# Antibody recognition of a phage gp6-like head-tail connector protein

The target was a phage gp6-like head-tail connector protein: MALITAQELLDENHIDSNDDEIATMNRLISDASALIRGSISDSVTDEQIMDNLPDQYNRAVSALATRLYFSRDLSEGYGIGIQIMINQIRARMWEVLNGKT

The starting antibody Fv, with heavy (HC) and light (LC) chains each numbered sequentially: VH: EVQLVQSGAEVKKPGASVKVSCKASGYTFTNHMMHWVRQAPGQGLEWIGGIIRSSGETKYRQKFQGRVTMTADTSTSTVYMELSSLRSEDTAVYYCARLYDIVDADDDDEDTSVWGQGTLVTVSS VL: DVQVTQSPSSLSASVGDRVTITCRSSQSPLEPILPFFLSWYLHKPGKAPQLLIYEGSNRASGVPDRFSGSGSGTDFTLTISSLQPEDFATYYCMQKLFGLYTFGQGTKVEIK

Structure prediction before any mutation:
């Protein structure tokens, strides 16, 4: 139900946590969520996406934040996977935002 | 058919303010950001900012922060842009617009981008 | 802060020519998602701007198929495969990030 935390994402990437790494990862999670929301609409909220696609949104946020953490270390294949996840979220959220049930 | 109809041309002195209106007709899109874009003579398009009519939430380009205020009246489907402390460099045609912003849901949605007719604002002494 | 850089600033071409216009984003780390945020607009004197391409490569409704958009990395290209007399206009790319919308400088296409 809740969006992934900085600690959880640091643990998933085997990064030792400290105050600086937690602050960095919090910022990147925030940036990643904002970028995904912006690909859907200017008005959609984290809560709206989490209410409809919690697992898919968490995976997309995690993947994008991880890419941002490692900068351009990620392969083109990983970038294609992020595009696919985002397109699936966009398709579902279009239905939700236009009242399709 | 969706139309954005703007208020008429304005002539202002430096230091004054101008308030331009933009009324949507034929369709109400309260959750989409309504944008303001200007073009000064001989210049390109410049995004000023936008407002989401349903929430009143605004975003402004930093250059205009502190001089621009955007408001919405959802009961009349009208948004307003007020620009203060006018200078001669603010002479431009001001457009309200729905820019591409949302995943197109409808198979034949011709309204993915809609622009008003423009409002000339002239700032001269 | 975020910039998109268009080239060329202007060009002259004959009817039937293939024309390309390039837009480069400054946001290299965002490369995988940049197509979602990149559009092309056409602006003719005395008329409101018109959307041509959205999300990097999709033609808007009613746009002739001689217009196409593509992207590679941070570079996006608008191509007019066979220039027509009605295509003289100024063309802009536009990038949306974090709720901020940035137009390129524009490319004026003049037909001889």
């Amino acid at each position: 139900m809740a969006l992934i935390t900085a600690q959880e994402l640091l643990d998933e990437n085997h990064i030792d946590s400290n105050d600086d790494e937690i602050a960095t990862m919090n910022r990147l999670i925030s940036d990643a969520s904002a970028l995904i929301r912006g690909s859907i609409s200017d008005s959609v909220t984290d809560e709206q996406i989490m209410d409809n696609l919690p697992d898919q949104y968490n995976r997309a946020v995690s993947a994008l934040a991880t890419r941002l953490y490692f900068s351009r270390d990620l392969s083109e294949g990983y970038g294609i996977g992020i595009q696919i996840m985002i397109n699936q979220i966009r398709a579902r959220m279009w239905e939700v935002l236009n009242g399709k049930t | 058919e969706v139309q954005l109809v703007q208020s008429g041309a304005e002539v202002k002195k430096p230091g004054a303010s101008v308030k331009v209106s933009c009324k949507a007709s034929g369709y109400t899109f309260t959750n989409h950001m309504m944008h303001w874009v200007r073009q000064a003579p001989g210049q390109g398009l410049e995004w000023i900012g936008g407002i989401i009519r349903s929430s009143g939430e605004t975003k402004y380009r930093q250059k205009f922060q502190g001089r621009v205020t955007m408001t919405a009246d959802t009961s009349t489907s009208t948004v307003y842009m007020e620009l203060s402390s006018l200078r001669s460099e603010d002479t431009a045609v001001y457009y309200c617009a729905r820019l591409y912003d949302i995943v197109d849901a409808d198979d034949d949605d011709e309204d993915t981008s809609v622009w008003g007719q423009g409002t000339l604002v002239t700032v001269s002494s | 802060d975020v910039q998109v850089t268009q080239s060329p600033s202007s060009l002259s071409a004959s009817v039937g020519d293939r024309v390309t216009i390039t837009c480069r984003s400054s946001q290299s780390p965002l490369e995988p998602i940049l197509p979602f945020f990149l559009s092309w607009y056409l602006h003719k004197p005395g008329k409101a701007p018109q959307l041509l391409i959205y999300e990097g490569s999709n033609r808007a409704s009613g746009v002739p198929d001689r217009f196409s958009g593509s992207g590679s990395g941070t570079d996006f290209t608008l191509t007019i495969s066979s220039l027509q007399p009605e295509d003289f206009a100024t063309y802009y790319c536009m990038q949306k990030l974090f709720g901020l919308y940035t137009f390129g400088q524009g490319t004026k296409v003049e037909i001889k």

All structures and binding outcomes here were predicted by computation, and none came from an assay.

## The light-chain loops and HC V103

All told, the LC S28W and LC F98H mutant was predicted to bind more weakly than the starting design. LC S28 had only grazed target R72, whereas LC F98 had rested against target D31, A34 and L35. A smaller, more polar histidine may have covered that helical patch poorly, but the mutant could not be placed reliably, and neither mutation was tested alone.

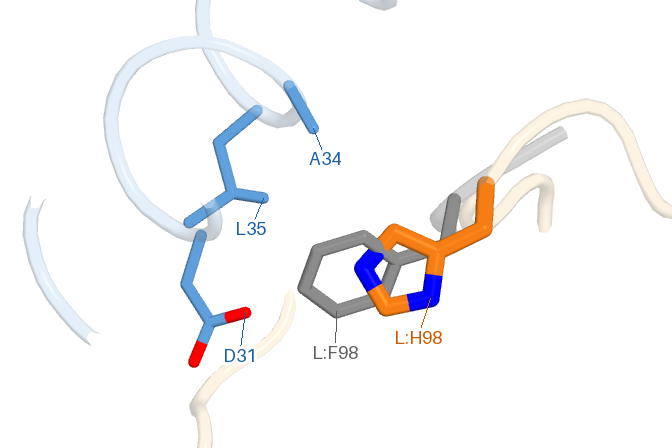
LC F98H beside target D31, A34 and L35, with the old side chain gray, the new one orange and target residues blue. Dashes in these pictures mark polar contacts in a single prediction; the text follows the consensus of the predictions, so the two can differ.

The mutant carrying HC V103M and LC F37N was expected to associate far less readily than the starting design. HC V103 had lightly touched target I40 and W94, and LC F37 had covered target L35, G38 and S39. No dependable pose emerged, so crowding by the longer methionine and loss of the aromatic cover both remained possible causes.

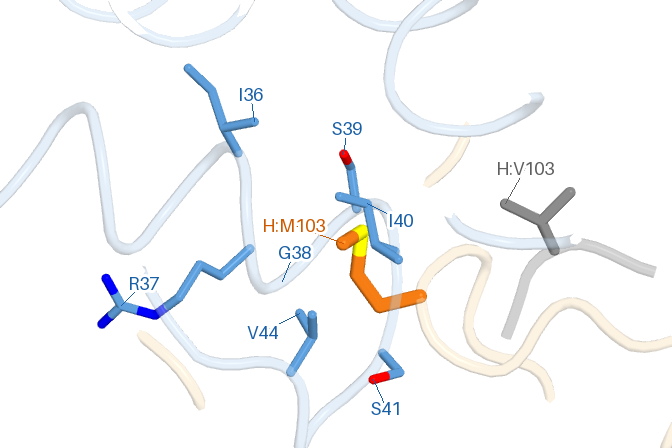
HC V103M laid onto the earlier pose, near target S39, I40 and S41.

Following HC V103A and LC F36L, modelled binding was much weaker. LC F36 had spanned target S39, Q83, I86, N87 and R90. Both mutations trimmed nonpolar side chains, but the new arrangement was uncertain, and the extensive contacts of the phenylalanine did not prove that its loss was responsible.

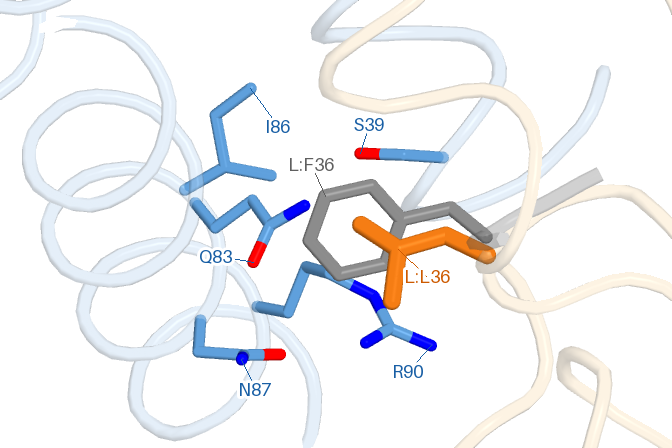
LC F36L superimposed on the earlier pose, among target S39, Q83, I86, N87 and R90.

With LC P32Q and LC F98H in place, predicted binding fell sharply. LC P32 had lain against target R67 and G79, its backbone hydrogen-bonded to target Q83. The new contacts could not be established. A second decline involving LC F98H suggested that this phenylalanine mattered, although the glutamine could also have contributed.

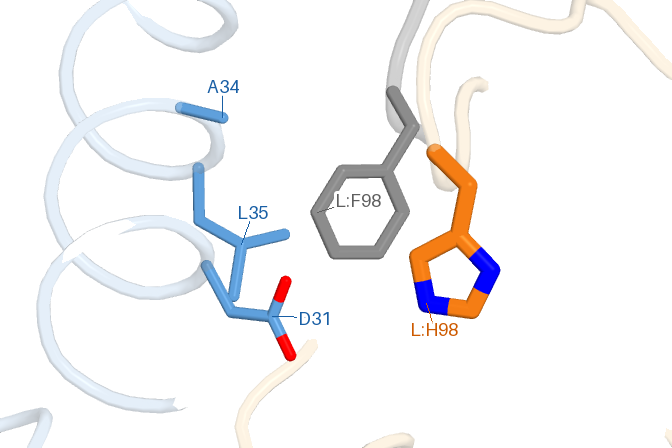
LC F98H laid onto the earlier pose, beside target D31, A34 and L35.

HC M33N with LC F36H was likely a large setback. HC M33 had leaned on target D42, in a loop, while LC F36 had faced the helix bearing target I86 and R90. Making both side chains polar may have raised the cost of shedding water, though there was no trustworthy pose to confirm it.

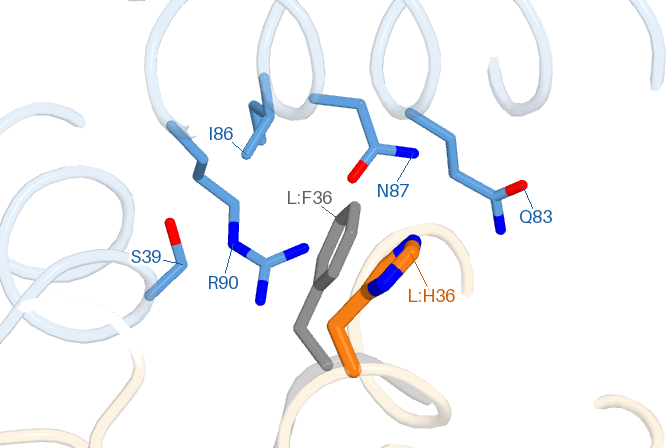
LC F36H overlaid on the earlier pose, near target S39, I86 and R90.

For LC I33A and LC F37V, the computed consequence was that binding worsened. Both original residues had touched target L35. Their shorter replacements could not be located with confidence, but may have left that leucine partly uncovered.

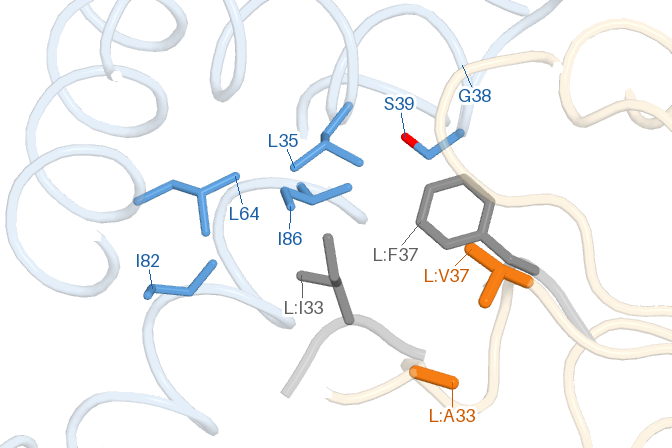
LC I33A and LC F37V laid onto the earlier pose, with target L35, G38, S39, L64, I82 and I86.

## Polar contacts around target S39, D42 and R90

Overall, the HC D101K and LC F36H mutant was predicted to bind far more weakly. HC D101 had touched target S41 and hydrogen-bonded to the backbone of target D42, despite their like charges. Lysine could in principle have relieved that repulsion, but no reliable pose showed it doing so, and its effect was inseparable from that of the histidine.

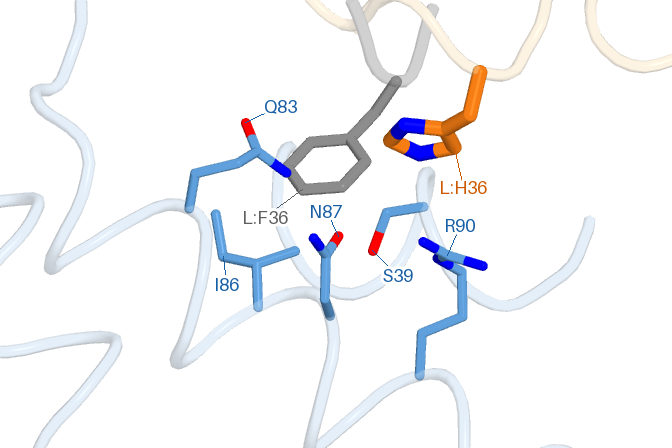
LC F36H among target S39, Q83, I86, N87 and R90.

The LC P32E and LC F37N mutant was expected to associate about as readily as the starting design, which remained the best design so far. In a shifted pose, LC E32 left target R67, G79 and Q83 for target G77 and Y78, hydrogen-bonding to the G77 backbone. LC N37 hydrogen-bonded to target S39. Elsewhere, HC I102 reached target R90, while LC I33 lost target L35. Gains apparently offset losses, so the ring of LC F37 was dispensable in this setting.

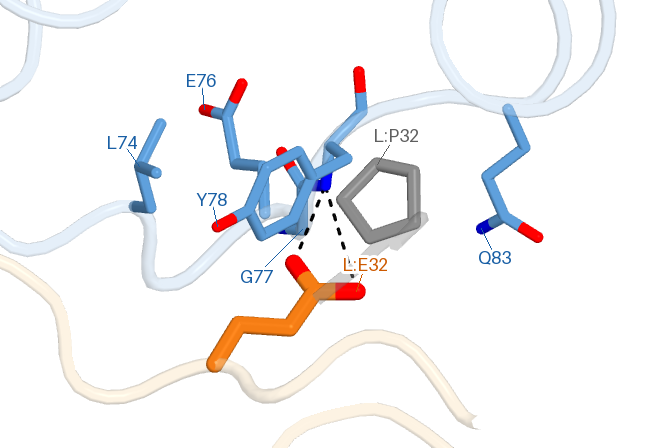
LC P32E near target G77, Y78 and Q83, with the old binder laid onto the new pose.

After LC E55Y and LC K96E, the binder was modelled to hold the target much more weakly. LC E55 had formed a salt bridge with target R90. LC K96 had formed another with target D42 and hydrogen-bonded to the backbone of target G38. Although the mutant's pose was unresolved, charge offered a plausible explanation: tyrosine could not sustain a salt bridge, and glutamate would tend to repel the aspartate.

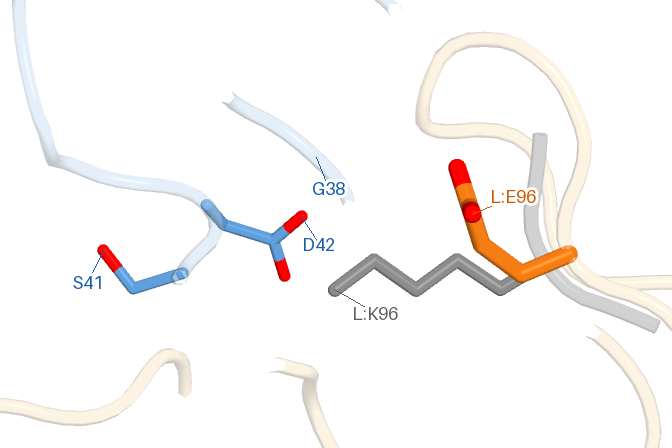
LC K96E superimposed on the earlier pose, beside target G38, S41 and D42.

## The edges near target W94, R67 and S43

With HC A105L and HC D106T in place, predicted binding stayed about level, and neither was kept. HC A105 had sat against target W94, which the larger leucine only brushed. HC T106 skimmed that tryptophan, as the aspartate had, and also grazed target N98. HC V103 gained contact with target S41, but these adjustments seemed to add little overall.

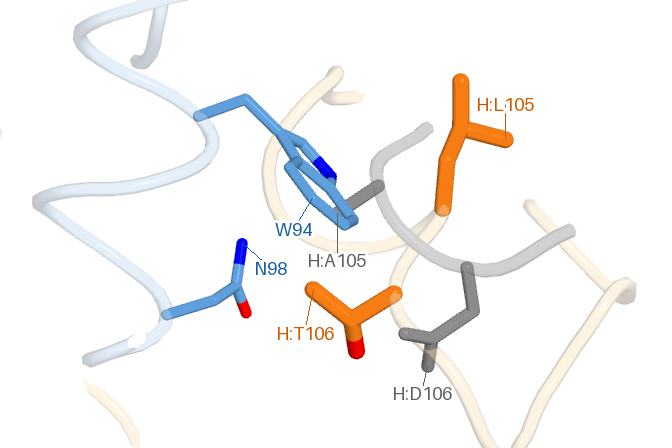
HC A105L and HC D106T beside target W94 and N98.

HC T30D with LC P32F was likely an improvement, and this mutant became the best design so far. HC position 30 made no persistent target contact before or after. LC F32 kept the proline's contacts with target R67 and G79 and its backbone hydrogen bond to target Q83. The larger ring may have filled that site better, but the unchanged partners did not explain the gain, and an indirect effect of the aspartate remained possible.

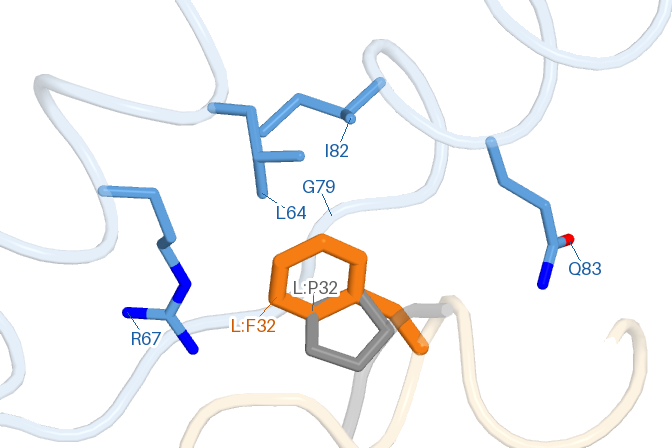
LC P32F among target L64, R67, G79, I82 and Q83.

When HC N31D and LC G56A were added to that design, computed binding held roughly steady. HC N31 had by then only grazed target S43, and HC D31 bonded to it through its own backbone. LC position 56 still had no stable partner, while LC F36 lost target S39 and LC F37 lost target L35. The exchange appeared even, and the pair was not carried forward.

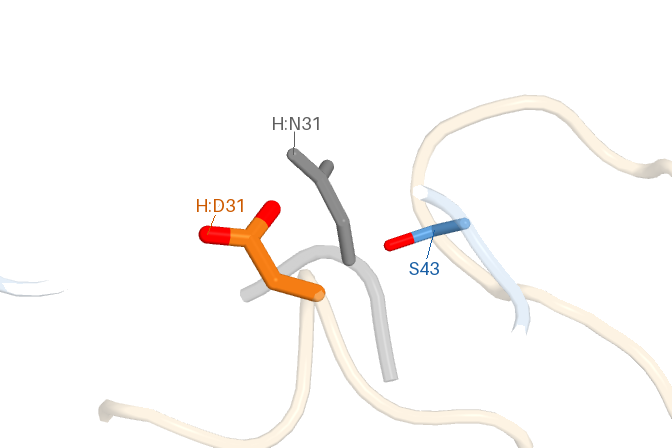
HC N31D beside target S43.

Taken together, HC V103T and LC E31Y were predicted to make binding far weaker than in the best design so far. The valine had rested on target L97, whereas the similarly shaped but polar threonine met target S41. LC position 31, previously unengaged, gained a backbone hydrogen bond to target Y78. The pose moved, separating LC L30 from target L35 and LC F32 from target R67 and G79, and these losses probably outweighed the new bond.

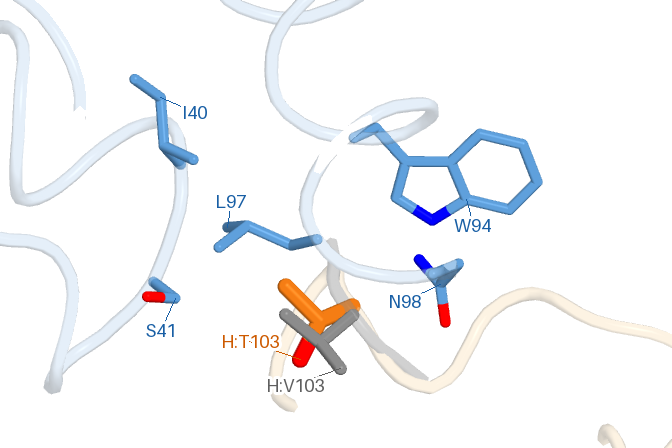
HC V103T with target I40, S41, W94, L97 and N98.

## The target's D42 loop and R90 helix

The HC M33N and HC I52H mutant was expected to associate less readily than the best design so far. HC N33 kept the contact with target D42 and added a hydrogen bond, while HC H52 lay against target S43 as the isoleucine had. Contacts alone did not explain the decline. Burying polar groups may have cost more than the bond repaid.

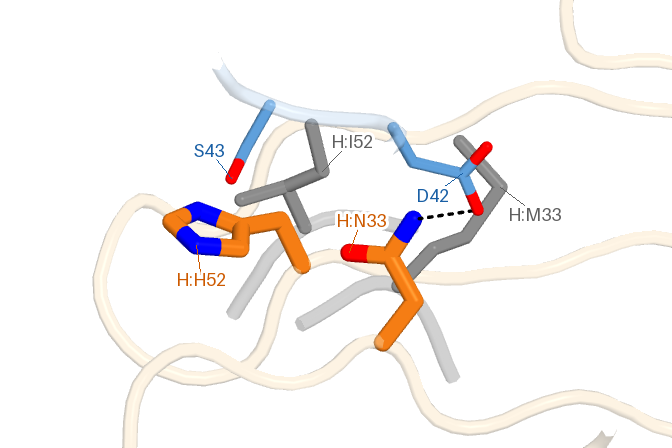
HC M33N and HC I52H beside target D42 and S43.

Following LC E55I and LC Y101V, modelled binding was far weaker. Neither replacement engaged the target steadily, so the glutamate's salt bridge to target R90 and the tyrosine's hydrogen bond to target D42 disappeared. The pose also shifted, with loss of packing at target I40, L35 and R67, which suggested that one or both polar links had helped to orient the binder.

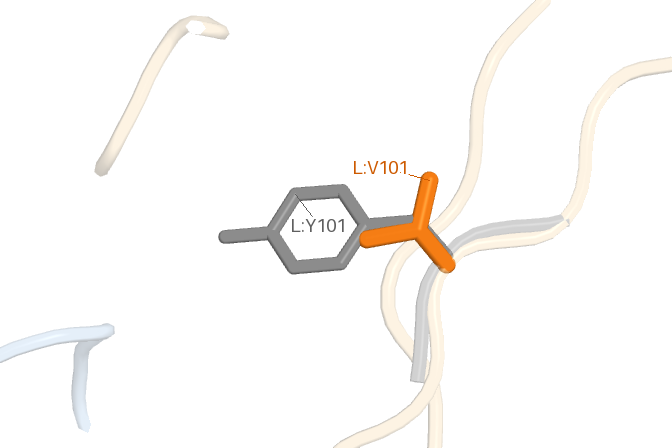
LC Y101V, with the old binder laid onto the new pose and no target residue near enough to draw.

With HC I102Y and LC F36L in place, predicted binding rose, and both were kept. HC Y102 preserved the isoleucine's packing against target I40, R90 and W94 and added a hydrogen bond to the R90 backbone. Neighbouring HC V103 gained contact with target S41, and its backbone bonded to target N98 and the backbone of target I40. LC L36 retained target R90 but gave up target S39, I86 and N87. A better-seated heavy-chain loop may have compensated, or the smaller leucine may have made room for it. The earlier setback involving LC F36L thus seemed to depend on the accompanying residues.

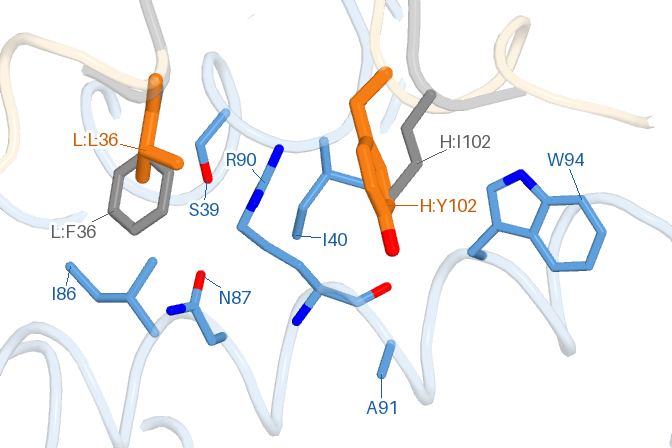
HC I102Y and LC F36L among target S39, I40, I86, N87, R90 and W94.

## The whole interface

The best design overall carried HC T30D, HC I102Y, LC P32F and LC F36L. It was predicted to bind far better than the starting design, with moderate confidence in the modelled interface.

Its sequence: VH: EVQLVQSGAEVKKPGASVKVSCKASGYTFDNHMMHWVRQAPGQGLEWIGGIIRSSGETKYRQKFQGRVTMTADTSTSTVYMELSSLRSEDTAVYYCARLYDYVDADDDDEDTSVWGQGTLVTVSS VL: DVQVTQSPSSLSASVGDRVTITCRSSQSPLEFILPLFLSWYLHKPGKAPQLLIYEGSNRASGVPDRFSGSGSGTDFTLTISSLQPEDFATYYCMQKLFGLYTFGQGTKVEIK

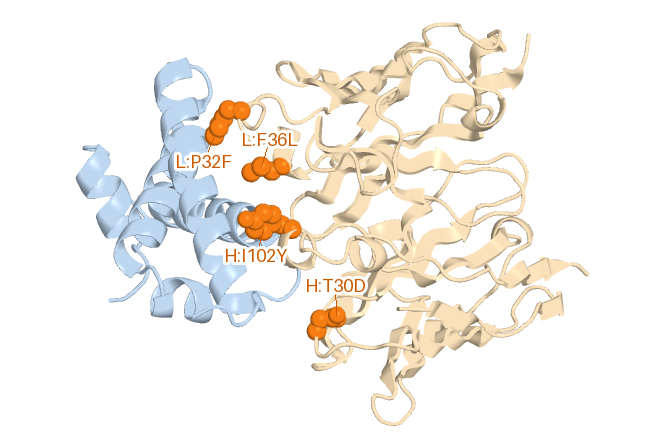
The final complex, with the target pale blue, the binder pale orange and side chains that differ from the start as orange spheres.

The predictions favored nonpolar cover over the target's helices. LC L30, I33, F37 and F98 surrounded target L35, and LC F32 lay among target L64, R67, G79, I82 and Q83. Near target I40, R90 and W94, they favored a ring able to hydrogen-bond at HC 102, paired with leucine at LC 36, and valine at HC 103.

They also favored complementary polar anchors: an acid at LC 55 for target R90, and a base at LC 96 and tyrosine at LC 101 for target D42, with nonpolar HC M33 and I52 against the same target loop.

Because mutations always came in pairs, these preferences remained inferences. Every mutant that replaced HC V103 or LC E55, put asparagine at HC 33, or put histidine at LC 36 or LC 98 was predicted to bind worse, making these the clearest changes to avoid. An added hydrogen bond was no guarantee of better predicted binding, and seemed most useful when the residue making it also kept its nonpolar packing.